# Side-chain replacements in a minibinder against N-formylglutamate deformylase

The starting design was a 63-residue minibinder with a helix and several β-strands, and it had no reliably modelled position on its target, an N-formylglutamate deformylase from Alphaproteobacteria. All structures and binding outcomes here were computed, and none was measured.

Target sequence: MSIPHVGQYIPDAIVGNLMPVGTNVGDTDWYLDRLYDFADELGASVLKANYSRYVIDLNRAPDGKPLYPGSNNTELVPTSTFNEELLYKSGRNPTSDEILTRREAYWVPYHKCILDTINELRDRFGYCVLFDCHSIKSILPRFFEGKLSDFNLGTAEGESCDIELENLLAGALSKYSNYSLAVNGRFKGGYITRQYGNPREGVHAFQLELSTSTYMDEEPVFKWREDLADLVRPSLKHLMQVAISWTPK

Starting design: QEYEFDIDLRGDDGRTRRARVRMRLYPGGFEFQLSVSNPSESEEAQVIRAAKRAARELRRRLQ

Modelled complex:
Amino acid sequence: MSIPHVGQYIPDAIVGNLMPVGTNVGDTDWYLDRLYDFADELGASVLKANYSRYVIDLNRAPDGKPLYPGSNNTELVPTSTFNEELLYKSGRNPTSDEILTRREAYWVPYHKCILDTINELRDRFGYCVLFDCHSIKSILPRFFEGKLSDFNLGTAEGESCDIELENLLAGALSKYSNYSLAVNGRFKGGYITRQYGNPREGVHAFQLELSTSTYMDEEPVFKWREDLADLVRPSLKHLMQVAISWTPK
Amino acid sequence: QEYEFDIDLRGDDGRTRRARVRMRLYPGGFEFQLSVSNPSESEEAQVIRAAKRAARELRRRLQ
């Protein structure tokens, strides 16, 4: 299980260059480590980022286009919020050299840990299941019209995992019918799902993009809702039980 | 565009339940919401198969 956007920490050197909106870390995948606190009990390995996605987006390719003078870099190191607000003070956008430094410091170690864990599990069991765990605001006009589905399962249109596994995961999420489910809808899987998902080589990857409205109050409060979380957790636990118990045939 | 239709689900006891499905299509994917509560494990598979069949049928009609 990878939770690449749950972290909120921004190094002091970077904080000094940020607009106030950047220091609020508003585009965090809030509370996913709390929401999935049952993962260890189920025997899942969990990797989570401590650093904010504003430092570097771990779910993006490392060869993102370099920043040009006067251009925003929105691929690997974001320079604007999901609401299209500038993250950096005027003249303080990260340079290409700073982006490379962040890549080597944060991106490379995170992805090395994923790859080493995949290789360990394949050596032991002959296969691996990778869950790329995300959440996003249910209303976000920059990326989609209207309200997002509650559950957004991505398998790179069936390319990242076995079709039986996809069907079982979708079935698990549909058990509690008061939630909507999209399969390869607006969110089909990001870099981690697409890069590591290779069922021919025994790696089965999928992404869940969860609407934050299923477990918390969204903007402007970003408040944990225990009552909502208790309602959605059975679906998430069932999803993970399927992911842990499935074996290729 | 959104589509609405009913599907039949067979329970483990042989009884049939009808469920209302609301569906939207995406390239290579779909979104749906179901109006039946607490489907069994056998009903889960039926729902996903029915949703995928409906998505294929709707795509064929839109060629």

Each trial made one replacement in the template, meaning the best design up to that point.

## Trial 1: I48M

I48, in the binder's helix, had no assignable contacts. The binder with I48M was predicted to bind less avidly than the template. Unbranched methionine left the docking unresolved, so no contact explained the loss.

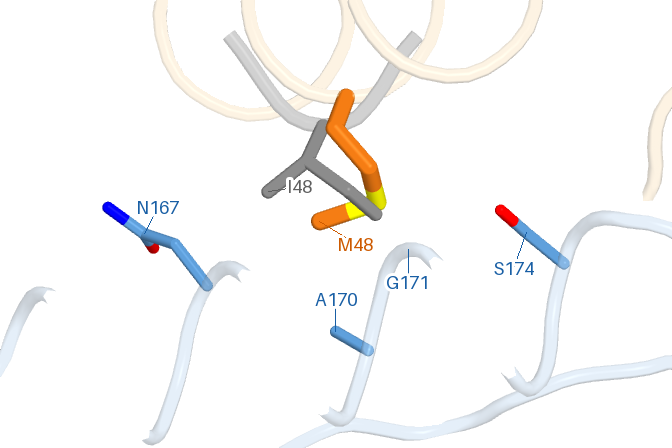
I48M near target N167, A170, G171 and S174, with the old side chain gray, the new one orange and target residues blue. Each close-up shows one of several predicted models, with close polar atoms joined by dashes; the discussion ignores those that don't recur across predictions.

## Trial 2: I48L

The same isoleucine, its partners unknown, became leucine. Adding I48L was expected to weaken binding. Placement stayed uncertain, but two failed hydrophobic substitutes suggested that isoleucine's shape mattered.

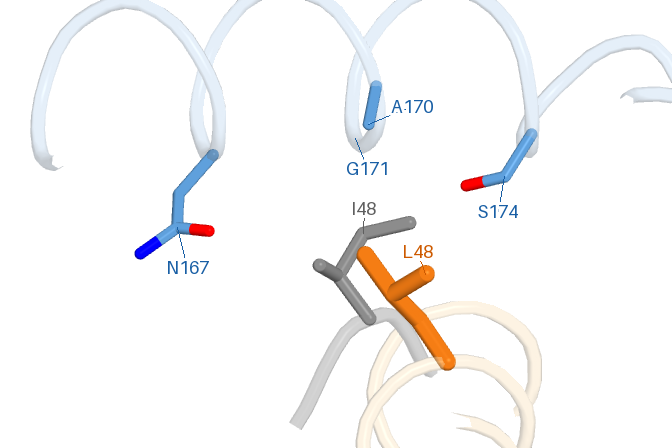
I48L with target N167, A170, G171 and S174.

## Trial 3: E31D

E31, on the binder's third strand, also lacked defined partners. Computed against the template, E31D was negative for binding. Aspartate kept the charge on a shorter side chain, and no dependable pose emerged to show why that hurt.

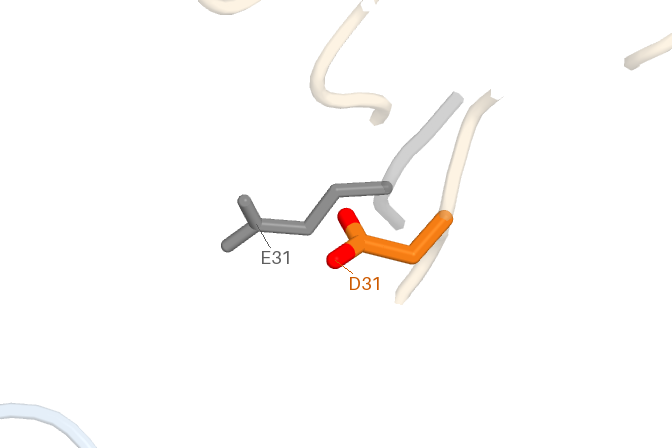
E31D, with the old binder laid onto the new pose and no target residue near enough to draw.

## Trial 4: F32R

The neighbouring F32 had no established contacts. The F32R binder was predicted to hold the target less avidly than the template. Its position remained unsettled, though exchanging an aromatic ring for a charge may have removed useful nonpolar surface.

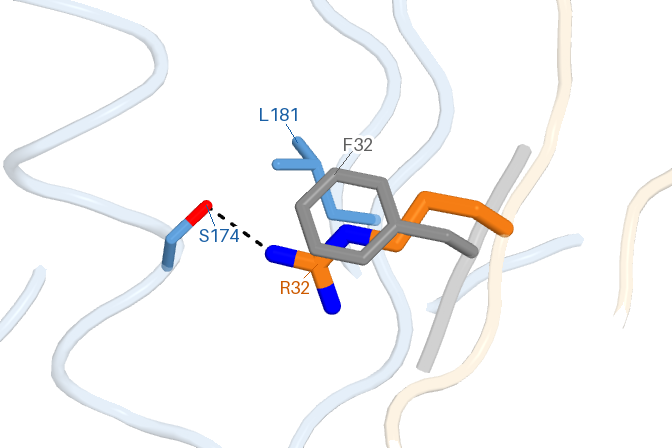
F32R with target S174 and L181.

## Trial 5: E44N

E44, in the binder's helix, had no known partner. Introducing E44N was expected to make about no difference to binding. The shorter, neutral asparagine gave no credible docking either, and the template was retained.

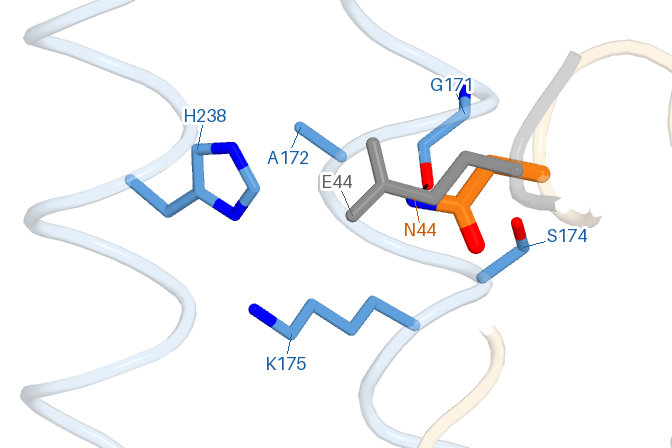
E44N with target G171, A172, S174, K175 and H238.

## Trial 6: E44W

The same unplaced glutamate became tryptophan. Relative to the template, E44W was computed to be negative for binding. The large ring produced no trustworthy interface, leaving the cause open.

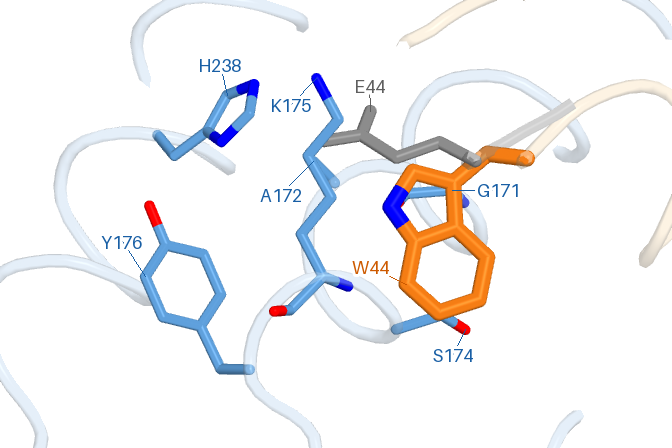
E44W with target G171, A172, S174, K175, Y176 and H238.

## Trial 7: E31M

E31, still without defined contacts, became methionine. The binder with E31M was predicted to bind more avidly than the template. A credible pose appeared, with M31 resting against L181 and A182 on a target strand. Nonpolar contact there plausibly helped this binder settle, and E31M was carried forward.

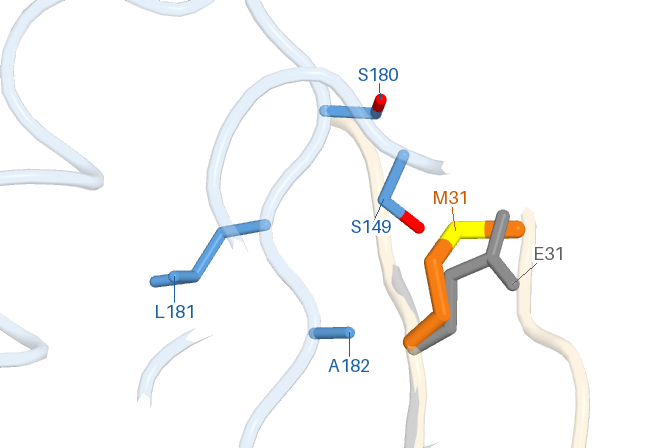
E31M with target S149, S180, L181 and A182.

## Trial 8: G29I

G29, on the binder's third strand, only grazed target V183, N184 and K188. Adding G29I was expected to make binding much weaker. The defined pose was lost. A branched side chain may have crowded the target or disfavoured a backbone shape that glycine permits.

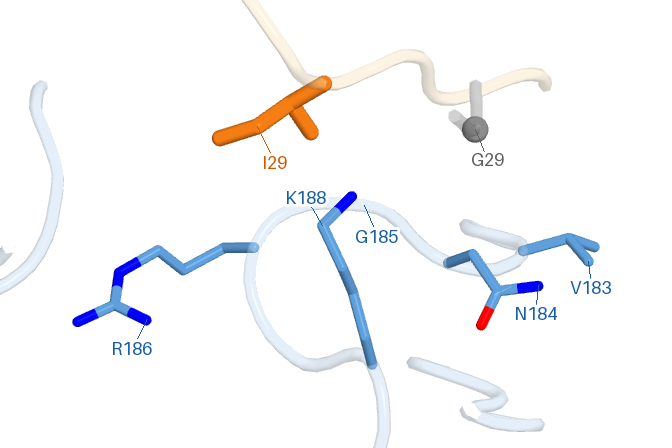
G29I laid onto the earlier design's pose, with target V183, N184, G185, R186 and K188.

## Trial 9: P39L

P39, in the binder loop before the helix, lay against target K175. Computed against the template, P39L was strongly positive for binding. L39 contacted target S174 as well as K175, and its backbone hydrogen-bonded to K175, including to that residue's main chain. Proline lacks an amide hydrogen, so leucine probably supplied a backbone donor along with nonpolar contact. The E31M/P39L binder became the template.

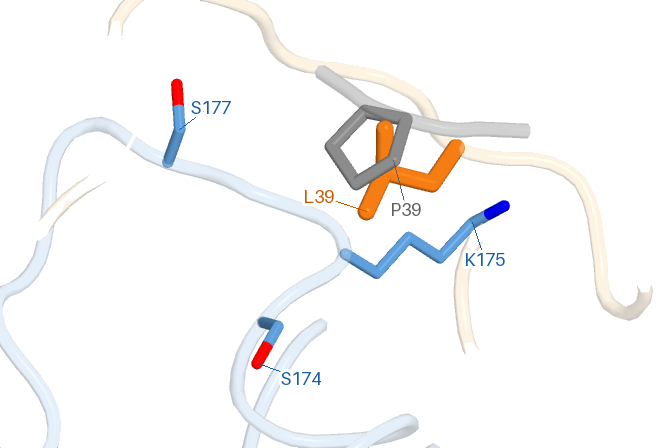
P39L with target S174, K175 and S177.

## Trial 10: A45R

A45, in the binder's helix, made no persistent contact with the target. The A45R binder was predicted to bind far less avidly than the template. It could no longer be placed reliably. Direct contacts did not explain this, although a long, charged side chain might have disturbed the binder's own packing.

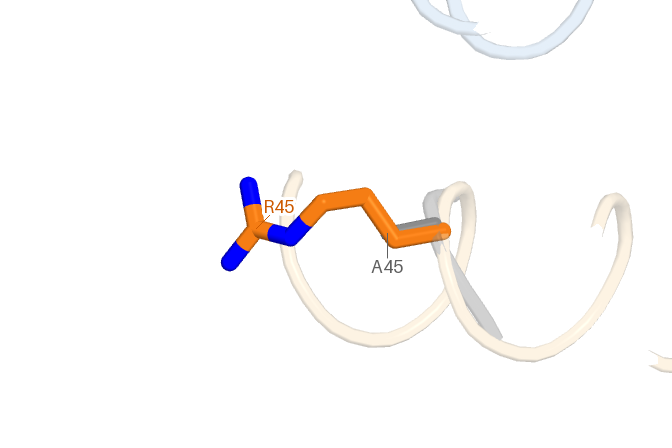
A45R laid onto the earlier design's pose, with no target residue near enough to draw.

## Trial 11: E44Q

E44 now sat against target G171 and H238 and hydrogen-bonded to the histidine. Introducing E44Q was expected to weaken binding greatly. Q44 touched target G171 and K175 but left H238, and binder L39 lost its backbone hydrogen bonds to K175. The carboxylate thus seemed to anchor both helix and loop. Asparagine may have been tolerated earlier because that template had no settled interface to lose.

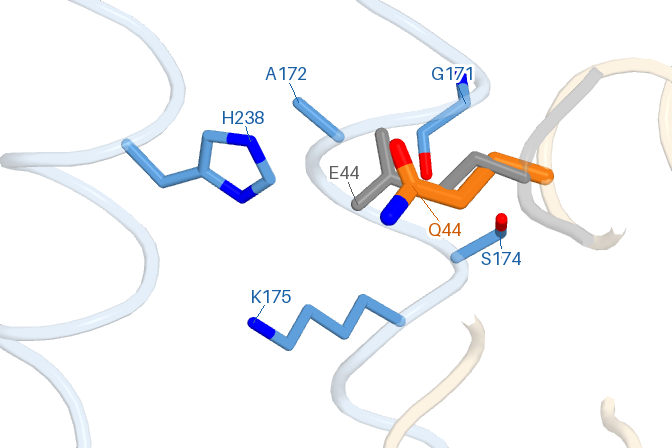
E44Q with target G171, A172, S174, K175 and H238.

## Trial 12: F32E

Binder F32 lay against target S174 and L181 and paired its backbone with L181. Compared with the template, F32E was computed to be strongly negative for binding. No convincing pose survived. Glutamate, like arginine before it, probably put a charge where the strand pairing needed hydrophobic support.

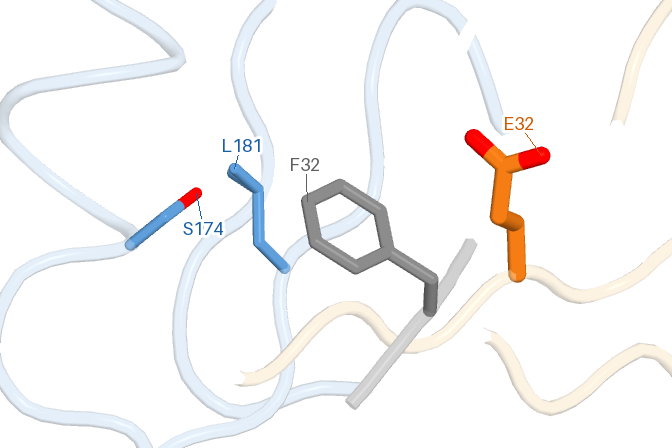
F32E laid onto the earlier design's pose, with target S174 and L181.

## Trial 13: S37Y

S37, in the binder's loop, brushed target K175, Y176 and S177. The binder with S37Y was predicted to bind much less avidly than the template. Docking became uncertain, perhaps because tyrosine was too bulky for a place where the two loops ran close together.

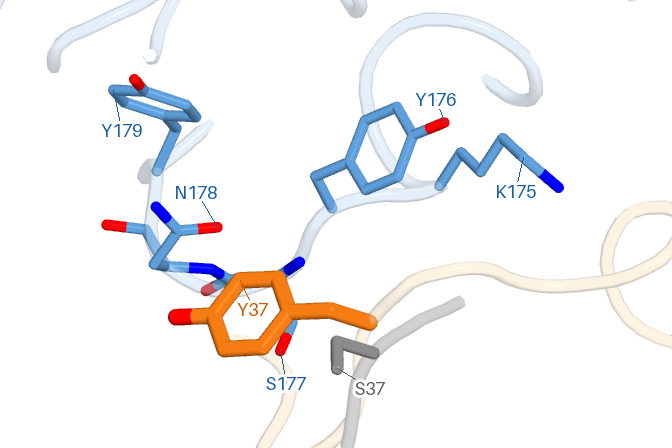
S37Y laid onto the earlier design's pose, with target K175, Y176, S177, N178 and Y179.

## Trial 14: I48M

In the current template, binder I48 fitted against N167, A170 and G171 on a target helix. Adding I48M here was expected to make binding much weaker. M48 kept only A170, and binder F30 lost its side-chain contact with target V183. Together with the earlier methionine and leucine results, this suggested that the shallow patch suited a compact, β-branched side chain.

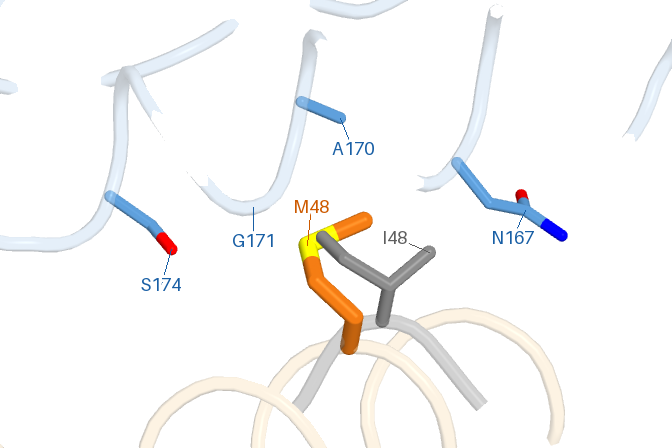
I48M with target N167, A170, G171 and S174.

## Trial 15: Q33M

Q33, on the binder's third strand, rested against target Y179 and S180. Computed against the template, Q33M was strongly negative for binding. The binder lost its defined position. Methionine is similar in length but lacks the amide, which may have been needed beside this polar stretch of the target.

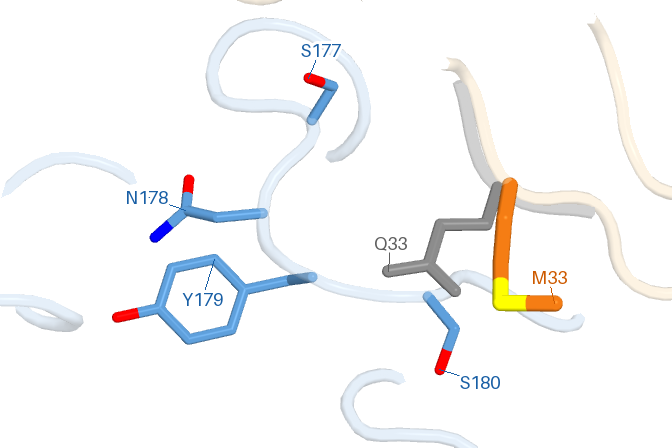
Q33M laid onto the earlier design's pose, with target S177, N178, Y179 and S180.

## Trial 16: M31E

Binder M31, which contacted target L181 and A182, was returned to glutamate. The M31E binder was predicted to bind more avidly than the template. E31 touched target A182 and S149 and hydrogen-bonded to the serine. In the binder's loop, S37 gained contact with target S177 and a hydrogen bond to its backbone, while N38 met target Y176.

The preference at position 31 had therefore reversed. Methionine apparently helped while proline occupied position 39, whereas with L39 securing the loop, glutamate could exploit a polar partner that the shorter aspartate might not reach. M31E was kept.

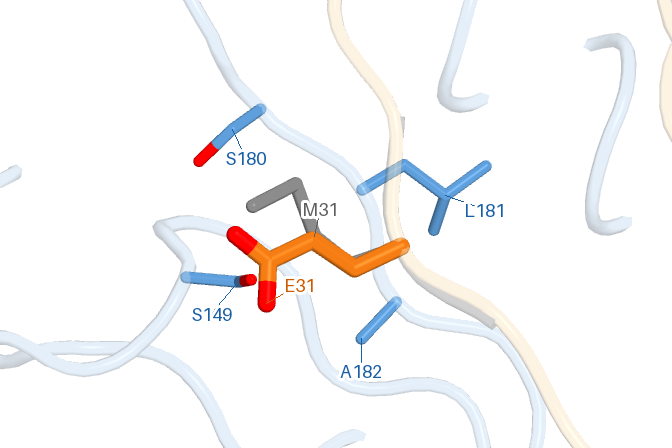
M31E with target S149, S180, L181 and A182.

## The final design

The best design came from trial 16 and differed from the start only by P39L. It had a confidently modelled interface and was predicted to bind far better than the starting design.

Final design: QEYEFDIDLRGDDGRTRRARVRMRLYPGGFEFQLSVSNLSESEEAQVIRAAKRAARELRRRLQ

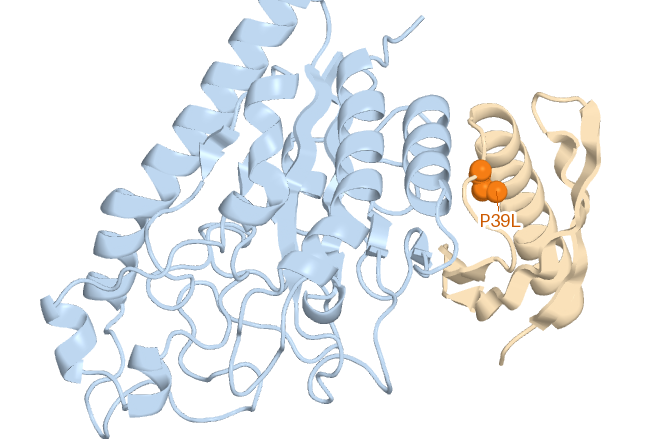
The final complex, with the target pale blue, the binder pale orange and the side chain that differs from the start as orange spheres.

## What the predictions favor against this target

The predictions favored a binder strand paired along an exposed target strand, with the backbones of binder F30 and F32 bonding to target V183 and L181. Position 32 suited an aromatic ring over either charge. Position 33 suited glutamine, whose amide could reach the backbone of target S177, and position 31 suited glutamate facing target S149 once L39 was present. Binder Y26 and P27 added hydrogen bonds to target R186 and K188, but were never varied.

The decisive gain came in the binder loop, where leucine at 39 offered nonpolar contact and a free backbone amide beside target K175. Small, polar S37 and its neighbour N38 extended the hydrogen bonding along target K175 to S177.

On the binder's helix, the models preferred glutamate at 44 for target H238 and isoleucine at 48 for the patch at target N167, A170 and G171. Binder K52, also untested, formed a salt bridge with target E166.

The predictions argued against proline at 39, bulky side chains at 29, 37 and 45, and even conservative replacements at 33, 44 and 48 once the interface had formed.